# Antibody Fv variants against a bacterial DUF4160 domain-containing protein

Target, a DUF4160 domain-containing protein: MPKYSFLKYGIEIRPNEHNHKGQMAHIHIYIHGEEVGSMFLNGELRDGKLKSKDMKIVRQYVLENADEFQALWNEYQNSAY

Starting Fv, with heavy and light chains each numbered sequentially: VH: QVQLQQSGADLVRPGASVKLSCTASGFDLEDYAIHWVKQRPEQGLEWIGRIFTLIGDTKYAPKFQDKATLTADTSSNTAYLQLSSLTSEDTAVYYCGRLSAKTSWGQGTTLTVSS VL: DIVMTQSQKLMSTSVGDRVSITCKASQIIRNGLAWYQQKPGQSPKPLIYLASTRHTGVPDRFTGSGSGTDFTLTINNVQSDDLADYFCLQRYSGPLTFGAGTKLELK

Structure prediction before any mutation:
């Protein structure tokens, strides 16, 4: 289960969600270990609520790593979990 | 209109330092990482590094670790590449850019290091 | 560092042809590969990311394929406007690294 850490933030790509075809690729966001929402790989918030500064920091991190995250998302979708 | 406007061509002597600029318009610099790339005809394109502009977090290619310093000033919407201890090997075109899904490149700055 | 090798430095073609430009990674990069087009005196223009996804505004005649280590950019129905340098970029692992480029010219 891929998790990434950056400062106080955690980023997770969940294998279970990849079995629902047609979902847009997204990651789940943790602050101090608690889930606060999820974000599409284009930097748009999918659900949850973040303070403006946290949103900008997470968005930069997601956009910078979007190719790797998309590759993992596609791999899970193709692996038939 | 999204643009990255780079500083003009520069001619400098060996041993000096130079600071190249990259100013964003049409978007807030603090929302994106800025990458820097060096291009020479015979050496091709080389990634120098990137900066997360809001917090100043940087990452460099190993060969540029002691050559380049990336900074950003979000109040002026400008990113900078400082190159130190210049030699003829630093003569190149330097690009800044967003290299994520929303790719945008500056027009390039030609740096010439000559005695 | 991951070395990206474009074995063809120069390719000659005619308008209407199909050409394939290759890029090989020195280690597995999954699909973390992008293709760029560059014309003389201009900055690079994005074509393909994630090995096969076209960037917004890129014509359908540009297609990317491959995964792992072997990647191909295919240009169908070559136009005179397609004459440029083409290079790959791996974004899978830092430091980011570029292929040396393939120049496409008209016969």
């Amino acid at each position: 289960m891929p998790k990434y850490s950056f400062l106080k933030y955690g980023i997770e790509i969940r294998p279970n969600e990849h079995n629902h075809k047609g979902q847009m690729a997204h990651i789940h966001i943790y602050i101090h270990g608690e889930e606060v929402g999820s974000m599409f790989l284009n930097g748009e918030l999918r659900d949850g609520k973040l303070k403006s500064k946290d949103m900008k920091i997470v968005r930069q991190y997601v956009l910078e790593n979007a190719d790797e995250f998309q590759a993992l998302w596609n791999e899970y979708q193709n692996s038939a979990y | 209109q999204v643009q990255l406007q780079q500083s003009g061509a520069d001619l400098v002597r060996p041993g000096a330092s130079v600071k190249l600029s990259c100013t964003a318009s049409g978007f807030d610099l603090e929302d994106y990482a800025i990458h820097w790339v060096k291009q020479r005809p015979e050496q091709g394109l080389e990634w120098i590094g990137r900066i997360f502009t809001l917090i100043g977090d940087t990452k460099y290619a190993p060969k540029f670790q002691d050559k380049a310093t990336l900074t950003a000033d979000t109040s002026s919407n400008t990113a900078y590449l400082q190159l130190s201890s210049l030699t003829s090997e630093d003569t190149a075109v330097y690009y800044c850019g967003r290299l994520s899904a929303k790719t945008s490149w500056g027009q390039g700055t030609t740096l010439t290091v000559s005695s | 560092d991951i070395v990206m090798t474009q074995s063809q430095k120069l390719m000659s073609t005619s308008v209407g042809d199909r050409v394939s430009i290759t890029c090989k990674a020195s280690q597995i990069i999954r699909n973390g590969l992008a293709w760029y087009q560059q014309k003389p005196g201009q900055s690079p223009k994005p074509l393909i990311y994630l090995a096969s996804t076209r960037h917004t505004g890129v014509p359908d005649r540009f297609t990317g394929s491959g995964s792992g280590t072997d990647f191909t950019l295919t240009i169908n129905n070559v136009q005179s406007d397609d004459l440029a340098d083409y290079f790959c970029l791996q974004r899978y692992s830092g430091p980011l690294t570029f292929g040396a480029g393939t120049k496409l010219e008209l016969k």

Nothing here is measured: all structures and effects on binding are computed predictions.

## The heavy-chain loops and the target's Gln60 helix

The variant heavy Y32W + light Y49P is classified as affinity-neutral in the prediction. Heavy Trp32 keeps the backbone hydrogen bond that Tyr32 makes to target Gln60, and its larger ring also lies against target Leu63. Light framework position 49 only grazes target Asp67 as either tyrosine or proline. The added packing brings no evident gain, and the starting design remains the parent sequence.

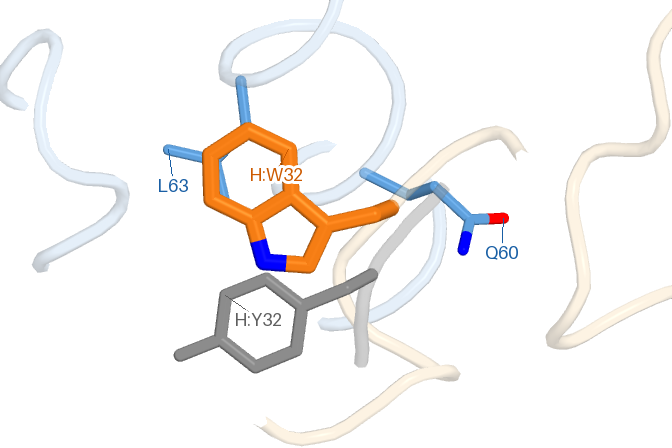
Heavy Y32W beside target Gln60 and Leu63, with the old side chain in gray, the new one in orange and target residues in blue. These views use one predicted model apiece and draw its polar contacts as dashes; some don't hold up in repeat predictions, and the text doesn't count them.

Modelled on the target, heavy D57H + light Y92L looks like an upgrade. Heavy position 57 in CDR-H2 contacts target Phe6 before and after, but a histidine ring plausibly suits that aromatic neighbour better than a carboxylate does. In CDR-L3, light Leu92 rests against target Glu68, which Tyr92 hardly reaches. Either mutation could be responsible, and both enter the parent sequence.

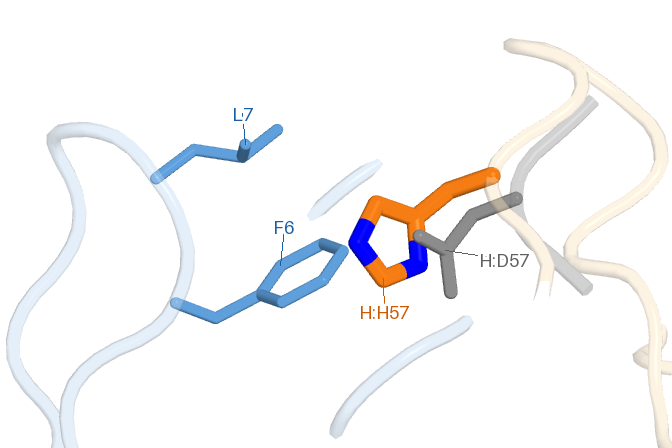
Heavy D57H with target Phe6 and Leu7.

Heavy F52L + L54V is predicted to be an improvement. Heavy Leu52 retains the contacts of Phe52 with target Phe6, Gln60 and Glu64, giving up Tyr61. Heavy Leu54 packs only against target Lys56, whereas Val54 also reaches Ile57 and Gln60 and forms a backbone hydrogen bond to the latter. Heavy Tyr32 loses its bond to Gln60, while light Leu50 picks up target Ala71. Smaller hydrophobic side chains may let CDR-H2 sit closer to the helix. Both mutations are carried forward.

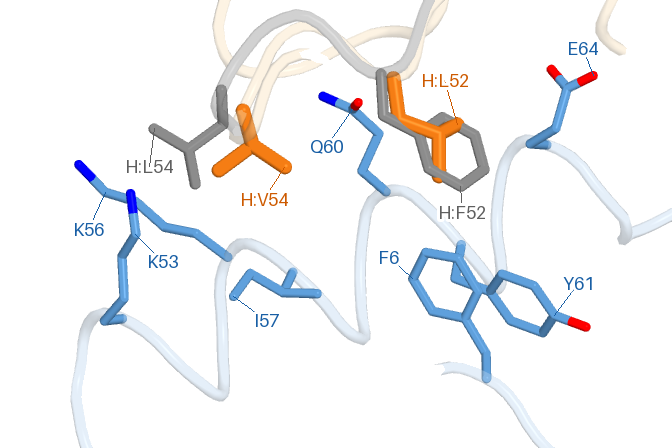
Heavy F52L + L54V among target Phe6, Lys56, Ile57, Gln60, Tyr61 and Glu64.

Heavy V54I + light N31R is classified as strongly affinity-reducing in the model. Heavy Ile54 holds on to target Ile57 and Gln60 but loses Lys56, and heavy Leu52, Ile55 and His57 all come away from target Phe6. Light Arg31 finds no stable partner, where Asn31 brushes target Ala71. The parent sequence is unchanged.

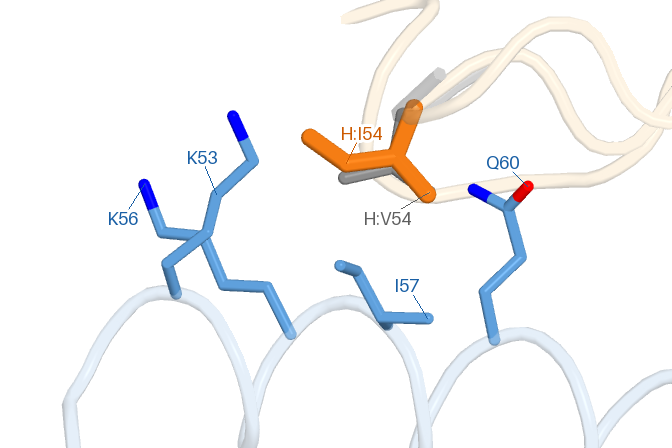
Heavy V54I with target Lys53, Lys56, Ile57 and Gln60.

Heavy E30D + V54I looks like a downgrade in the prediction and is not kept. Heavy Asp30 preserves the backbone bond to target Gln60 and adds a salt bridge to Lys56, and heavy Ile54 keeps all the contacts of valine. Yet the same three heavy residues again leave target Phe6. Because both Ile54 variants share this loss, the extra methyl group probably displaces the loop.

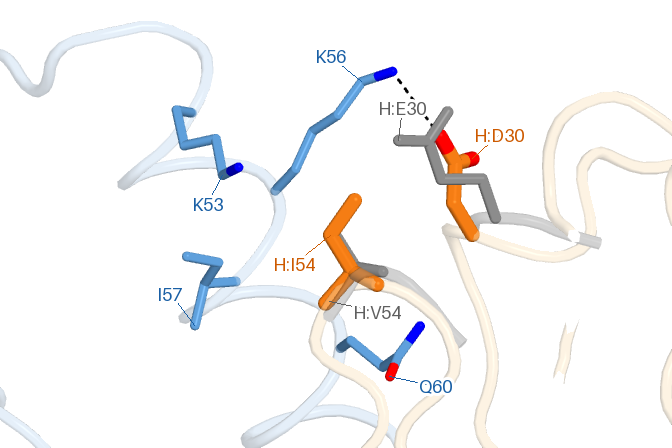
Heavy E30D + V54I with target Lys53, Lys56, Ile57 and Gln60.

## CDR-L1 and CDR-H3

For heavy T103P + light G32V, the computed result is a probable improvement. Light Gly32 has no lasting contact, whereas Val32 lies against target Asp67 and Glu68, presumably filling a gap beside their side-chain carbons. Light Arg30 gains target Leu72, and light Leu50 loses Ala71. Heavy position 103 has no stable target contact as either residue, so the valine offers the more visible explanation, although proline could stiffen CDR-H3. Both join the parent sequence.

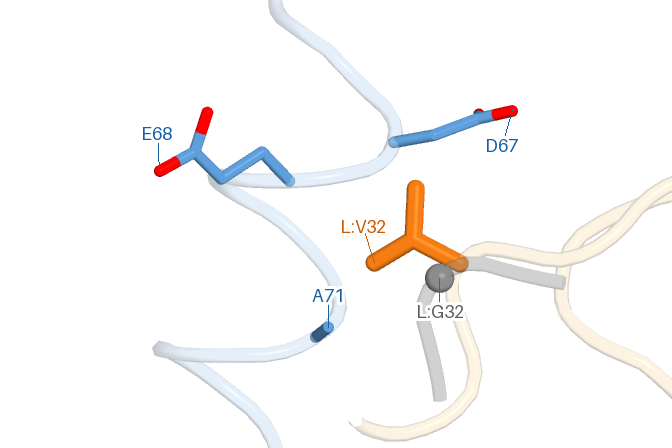
Light G32V with target Asp67, Glu68 and Ala71.

Heavy E30D + K102Q is classified as neutral for predicted affinity and is not adopted. In this parent sequence, heavy Glu30 already pairs with target Lys56 and bonds to Gln60 through its backbone, and the shorter Asp30 does the same. Heavy Asp31 trades its Gln60 bond for a salt bridge to Lys56. Heavy position 102 makes no persistent contact either way. The tolerance of Asp30 here further implicates Ile54 in the earlier decline.

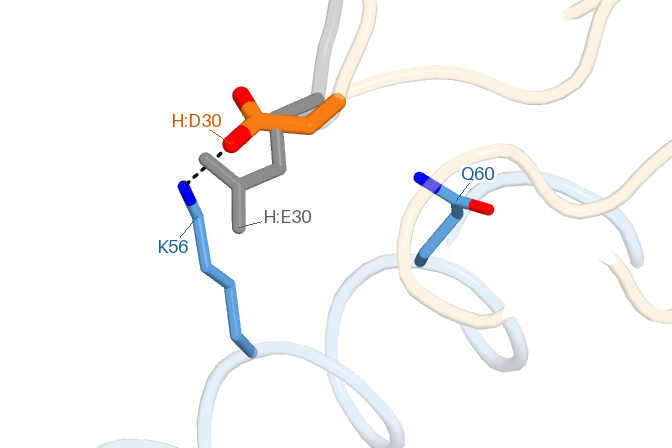
Heavy E30D with target Lys56 and Gln60.

## The surface around target Gln60 and Glu64

Heavy Y32D + T53L looks like a severe downgrade when modelled and is discarded. Heavy Asp32 gains a backbone bond to target Gln60 but gives up the tyrosine's packing on Leu63. Heavy Leu53 lacks the threonine hydroxyl and loses that side-chain hydrogen bond to Gln60. Heavy His35 also releases target Glu64, and a new salt bridge from heavy Arg50 to Glu64 does not appear to compensate.

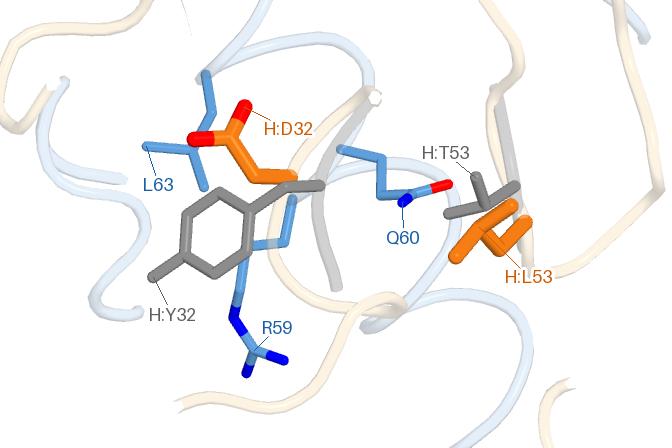
Heavy Y32D + T53L with target Arg59, Gln60 and Leu63.

Heavy H35K + L52N is a probable impairment in the prediction, so the parent sequence stands. Although lysine could complement target Glu64, heavy Lys35 makes no stable contact, losing the histidine's hydrogen bond and packing. Heavy Asn52 hydrogen-bonds to target Gln60 but abandons Phe6 and Glu64, and heavy Val54 slips off Gln60. A polar amide seems a poor substitute for leucine on this partly hydrophobic surface.

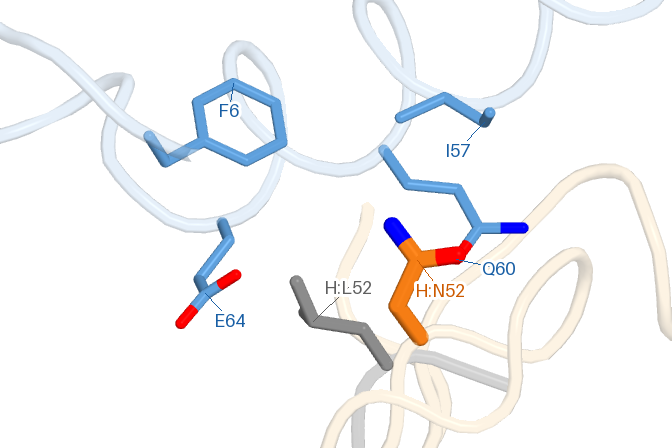
Heavy L52N with target Phe6, Ile57, Gln60 and Glu64.

The variant heavy I55V + light N31R is classified as affinity-neutral by prediction and is not retained. The shorter heavy Val55 keeps target Ile57 but loses Phe6, while heavy Ser100 gains a hydrogen bond to the backbone of target Leu63. Light Arg31 again has no regular partner. Losing one Phe6 contact thus appears tolerable, and Arg31 alone is unlikely to explain the large drop seen alongside heavy Ile54.

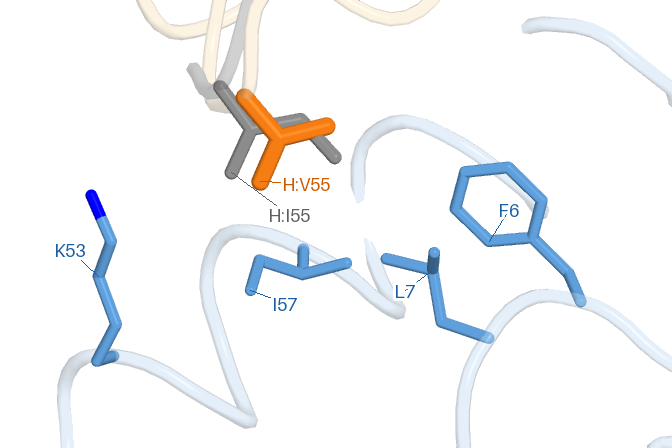
Heavy I55V with target Phe6, Leu7, Lys53 and Ile57.

In the model, heavy D31Y + light L92H looks like an even trade. Heavy Tyr31 replaces a backbone bond to target Gln60 with packing against Arg59 and Leu63. Light His92 hydrogen-bonds to target Glu68 instead of packing against it. Backbone bonds to Gln60 shift from heavy positions 30 and 31 to 29 and 32, suggesting that CDR-H1 has several comparable arrangements. Neither mutation is kept.

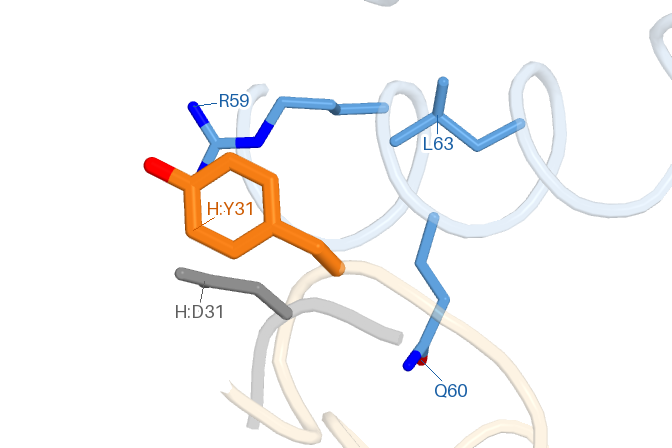
Heavy D31Y with target Arg59, Gln60 and Leu63.

Heavy A33Y + S100M is computed to be a probable impairment and is dropped. Both original residues only skim the helix. Heavy Tyr33 now presses against target Gln60 and Glu64, with a backbone bond to Gln60, and heavy Met100 also meets Glu64. However, heavy Leu52 loses Glu64, and heavy Asp31 and Val54 lose their Gln60 bonds. The added bulk may crowd out better-placed contacts.

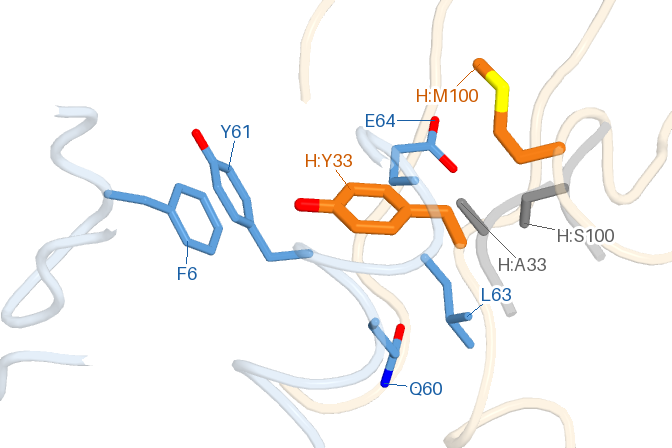
Heavy A33Y + S100M with target Phe6, Gln60, Tyr61, Leu63 and Glu64.

## Charged and polar contacts along the target helices

Heavy L52D + light R30K is classified as strongly affinity-reducing in the prediction and is set aside. No reliable bound arrangement emerges, so the new contacts are unknown. In the parent sequence, heavy Leu52 lies against target Phe6, Gln60 and Glu64, where aspartate would probably sacrifice hydrophobic contact and meet a like charge. Light Lys30 retains the positive charge with which Arg30 pairs with target Glu75, making it the less likely cause.

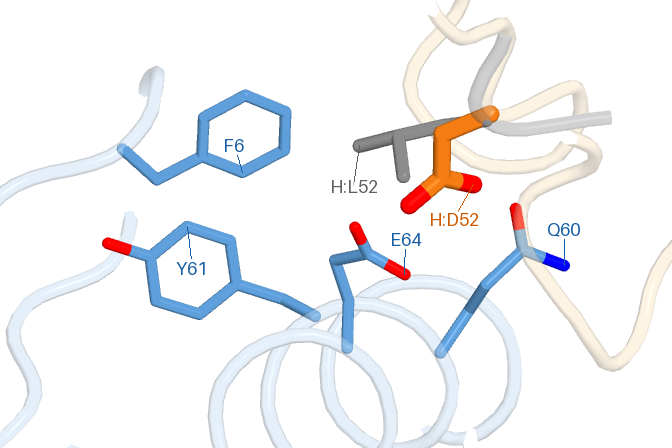
Heavy L52D, with the variant overlaid on the parent sequence's pose, near target Phe6, Gln60, Tyr61 and Glu64.

Modelling makes heavy H35T + light R91D look like a major downgrade, and it is not pursued. Light Arg91, paired with target Asp67 in the starting design, forms a salt bridge with Glu64 in the current parent sequence, while heavy His35 hydrogen-bonds to the same glutamate. Their replacements scarcely reach it, and light Asp91 brings negative charge to an acidic surface. Heavy Leu52 also loses target Phe6 and Gln60. Removing both partners of Glu64 plausibly unseats the interface.

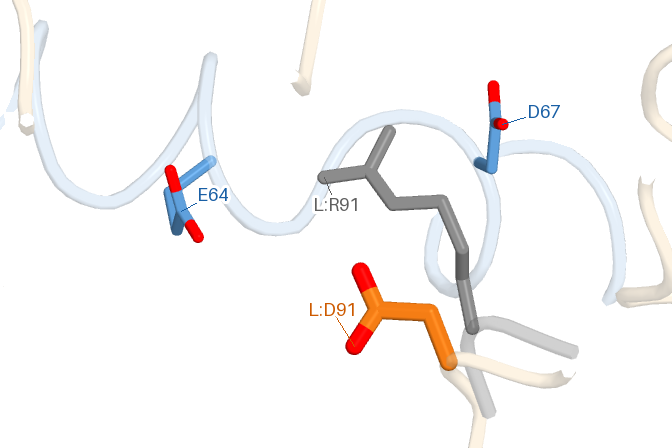
Light R91D with target Glu64 and Asp67.

Heavy Y32S + A33D is predicted to cause a large impairment and is rejected. Heavy Ser32 no longer covers target Leu63, and heavy Asp33 places a carboxylate beside target Glu64, which loses its contacts with heavy His35. Charge repulsion and the missing aromatic ring could both contribute.

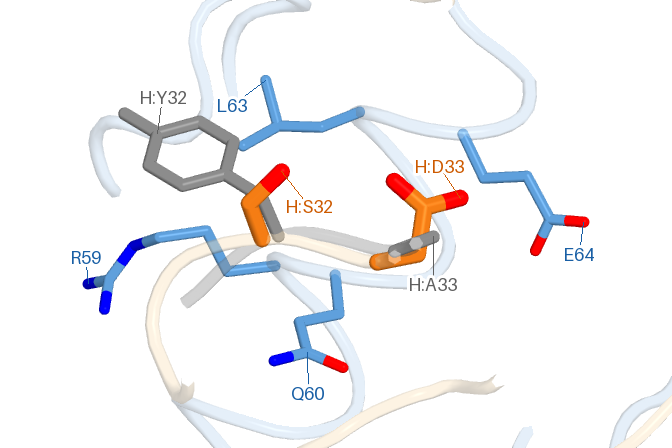
Heavy Y32S + A33D with target Arg59, Gln60, Leu63 and Glu64.

Heavy T53I + light Y49K is classified as strongly affinity-reducing in the model and is not adopted. Heavy Ile53 keeps the backbone bond to target Gln60 but, like Leu53 earlier, cannot make the side-chain bond. Light Lys49 remains as marginal to target Asp67 as the tyrosine. The lost hydroxyl is the likeliest cause, although neither mutation at heavy position 53 is tested alone.

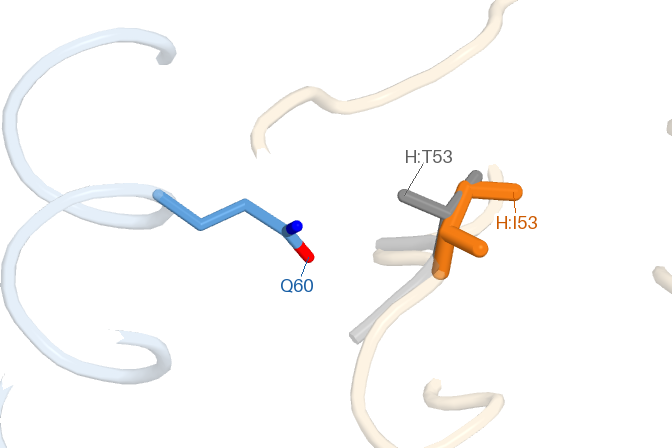
Heavy T53I with target Gln60.

## The complete interface

The best design carries heavy F52L + L54V + D57H + T103P and light G32V + Y92L. Its modelled interface is confident, and it is predicted to perform far better than the starting design.

Final sequence: VH: QVQLQQSGADLVRPGASVKLSCTASGFDLEDYAIHWVKQRPEQGLEWIGRILTVIGHTKYAPKFQDKATLTADTSSNTAYLQLSSLTSEDTAVYYCGRLSAKPSWGQGTTLTVSS VL: DIVMTQSQKLMSTSVGDRVSITCKASQIIRNVLAWYQQKPGQSPKPLIYLASTRHTGVPDRFTGSGSGTDFTLTINNVQSDDLADYFCLQRLSGPLTFGAGTKLELK

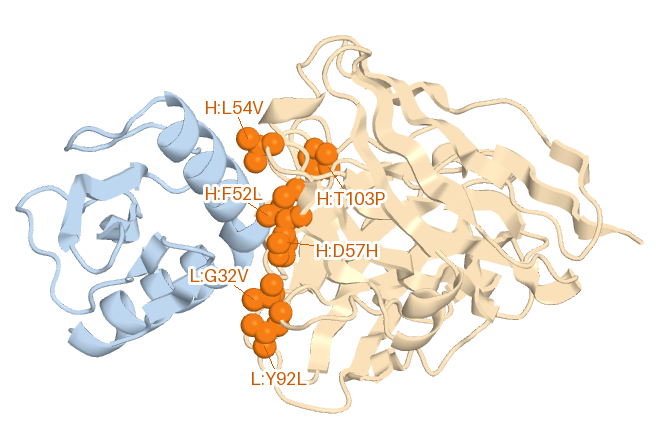
The final complex, with the target in pale blue, the binder in pale orange and side chains that differ from the start as orange spheres.

The predictions favor a binder organized around target Gln60 and Glu64, although paired mutations leave individual contributions uncertain. Gln60 takes backbone hydrogen bonds from CDR-H1 and CDR-H2, plus a side-chain bond from heavy Thr53. Glu64 is best served by heavy His35 and a positive partner, light Arg91.

Beside this polar centre, target Phe6 and Ile57 favor closely fitted, largely hydrophobic side chains: heavy Leu52, Val54 and Ile55, together with the His57 ring. An aromatic residue at heavy position 32 covers target Leu63. Light Val32 and Leu92 supply compact packing along target Asp67 and Glu68, while an acid at heavy position 30 and light Arg30 complement target Lys56 and Glu75, respectively.

The models disfavor variants that put acids near target Glu64, make heavy position 52 polar, remove the hydroxyl of heavy Thr53 or shrink heavy Tyr32 to a small polar residue. They also argue against isoleucine at heavy position 54 and added bulk at heavy positions 33 and 100 together, where larger side chains appear to displace the contacts around them.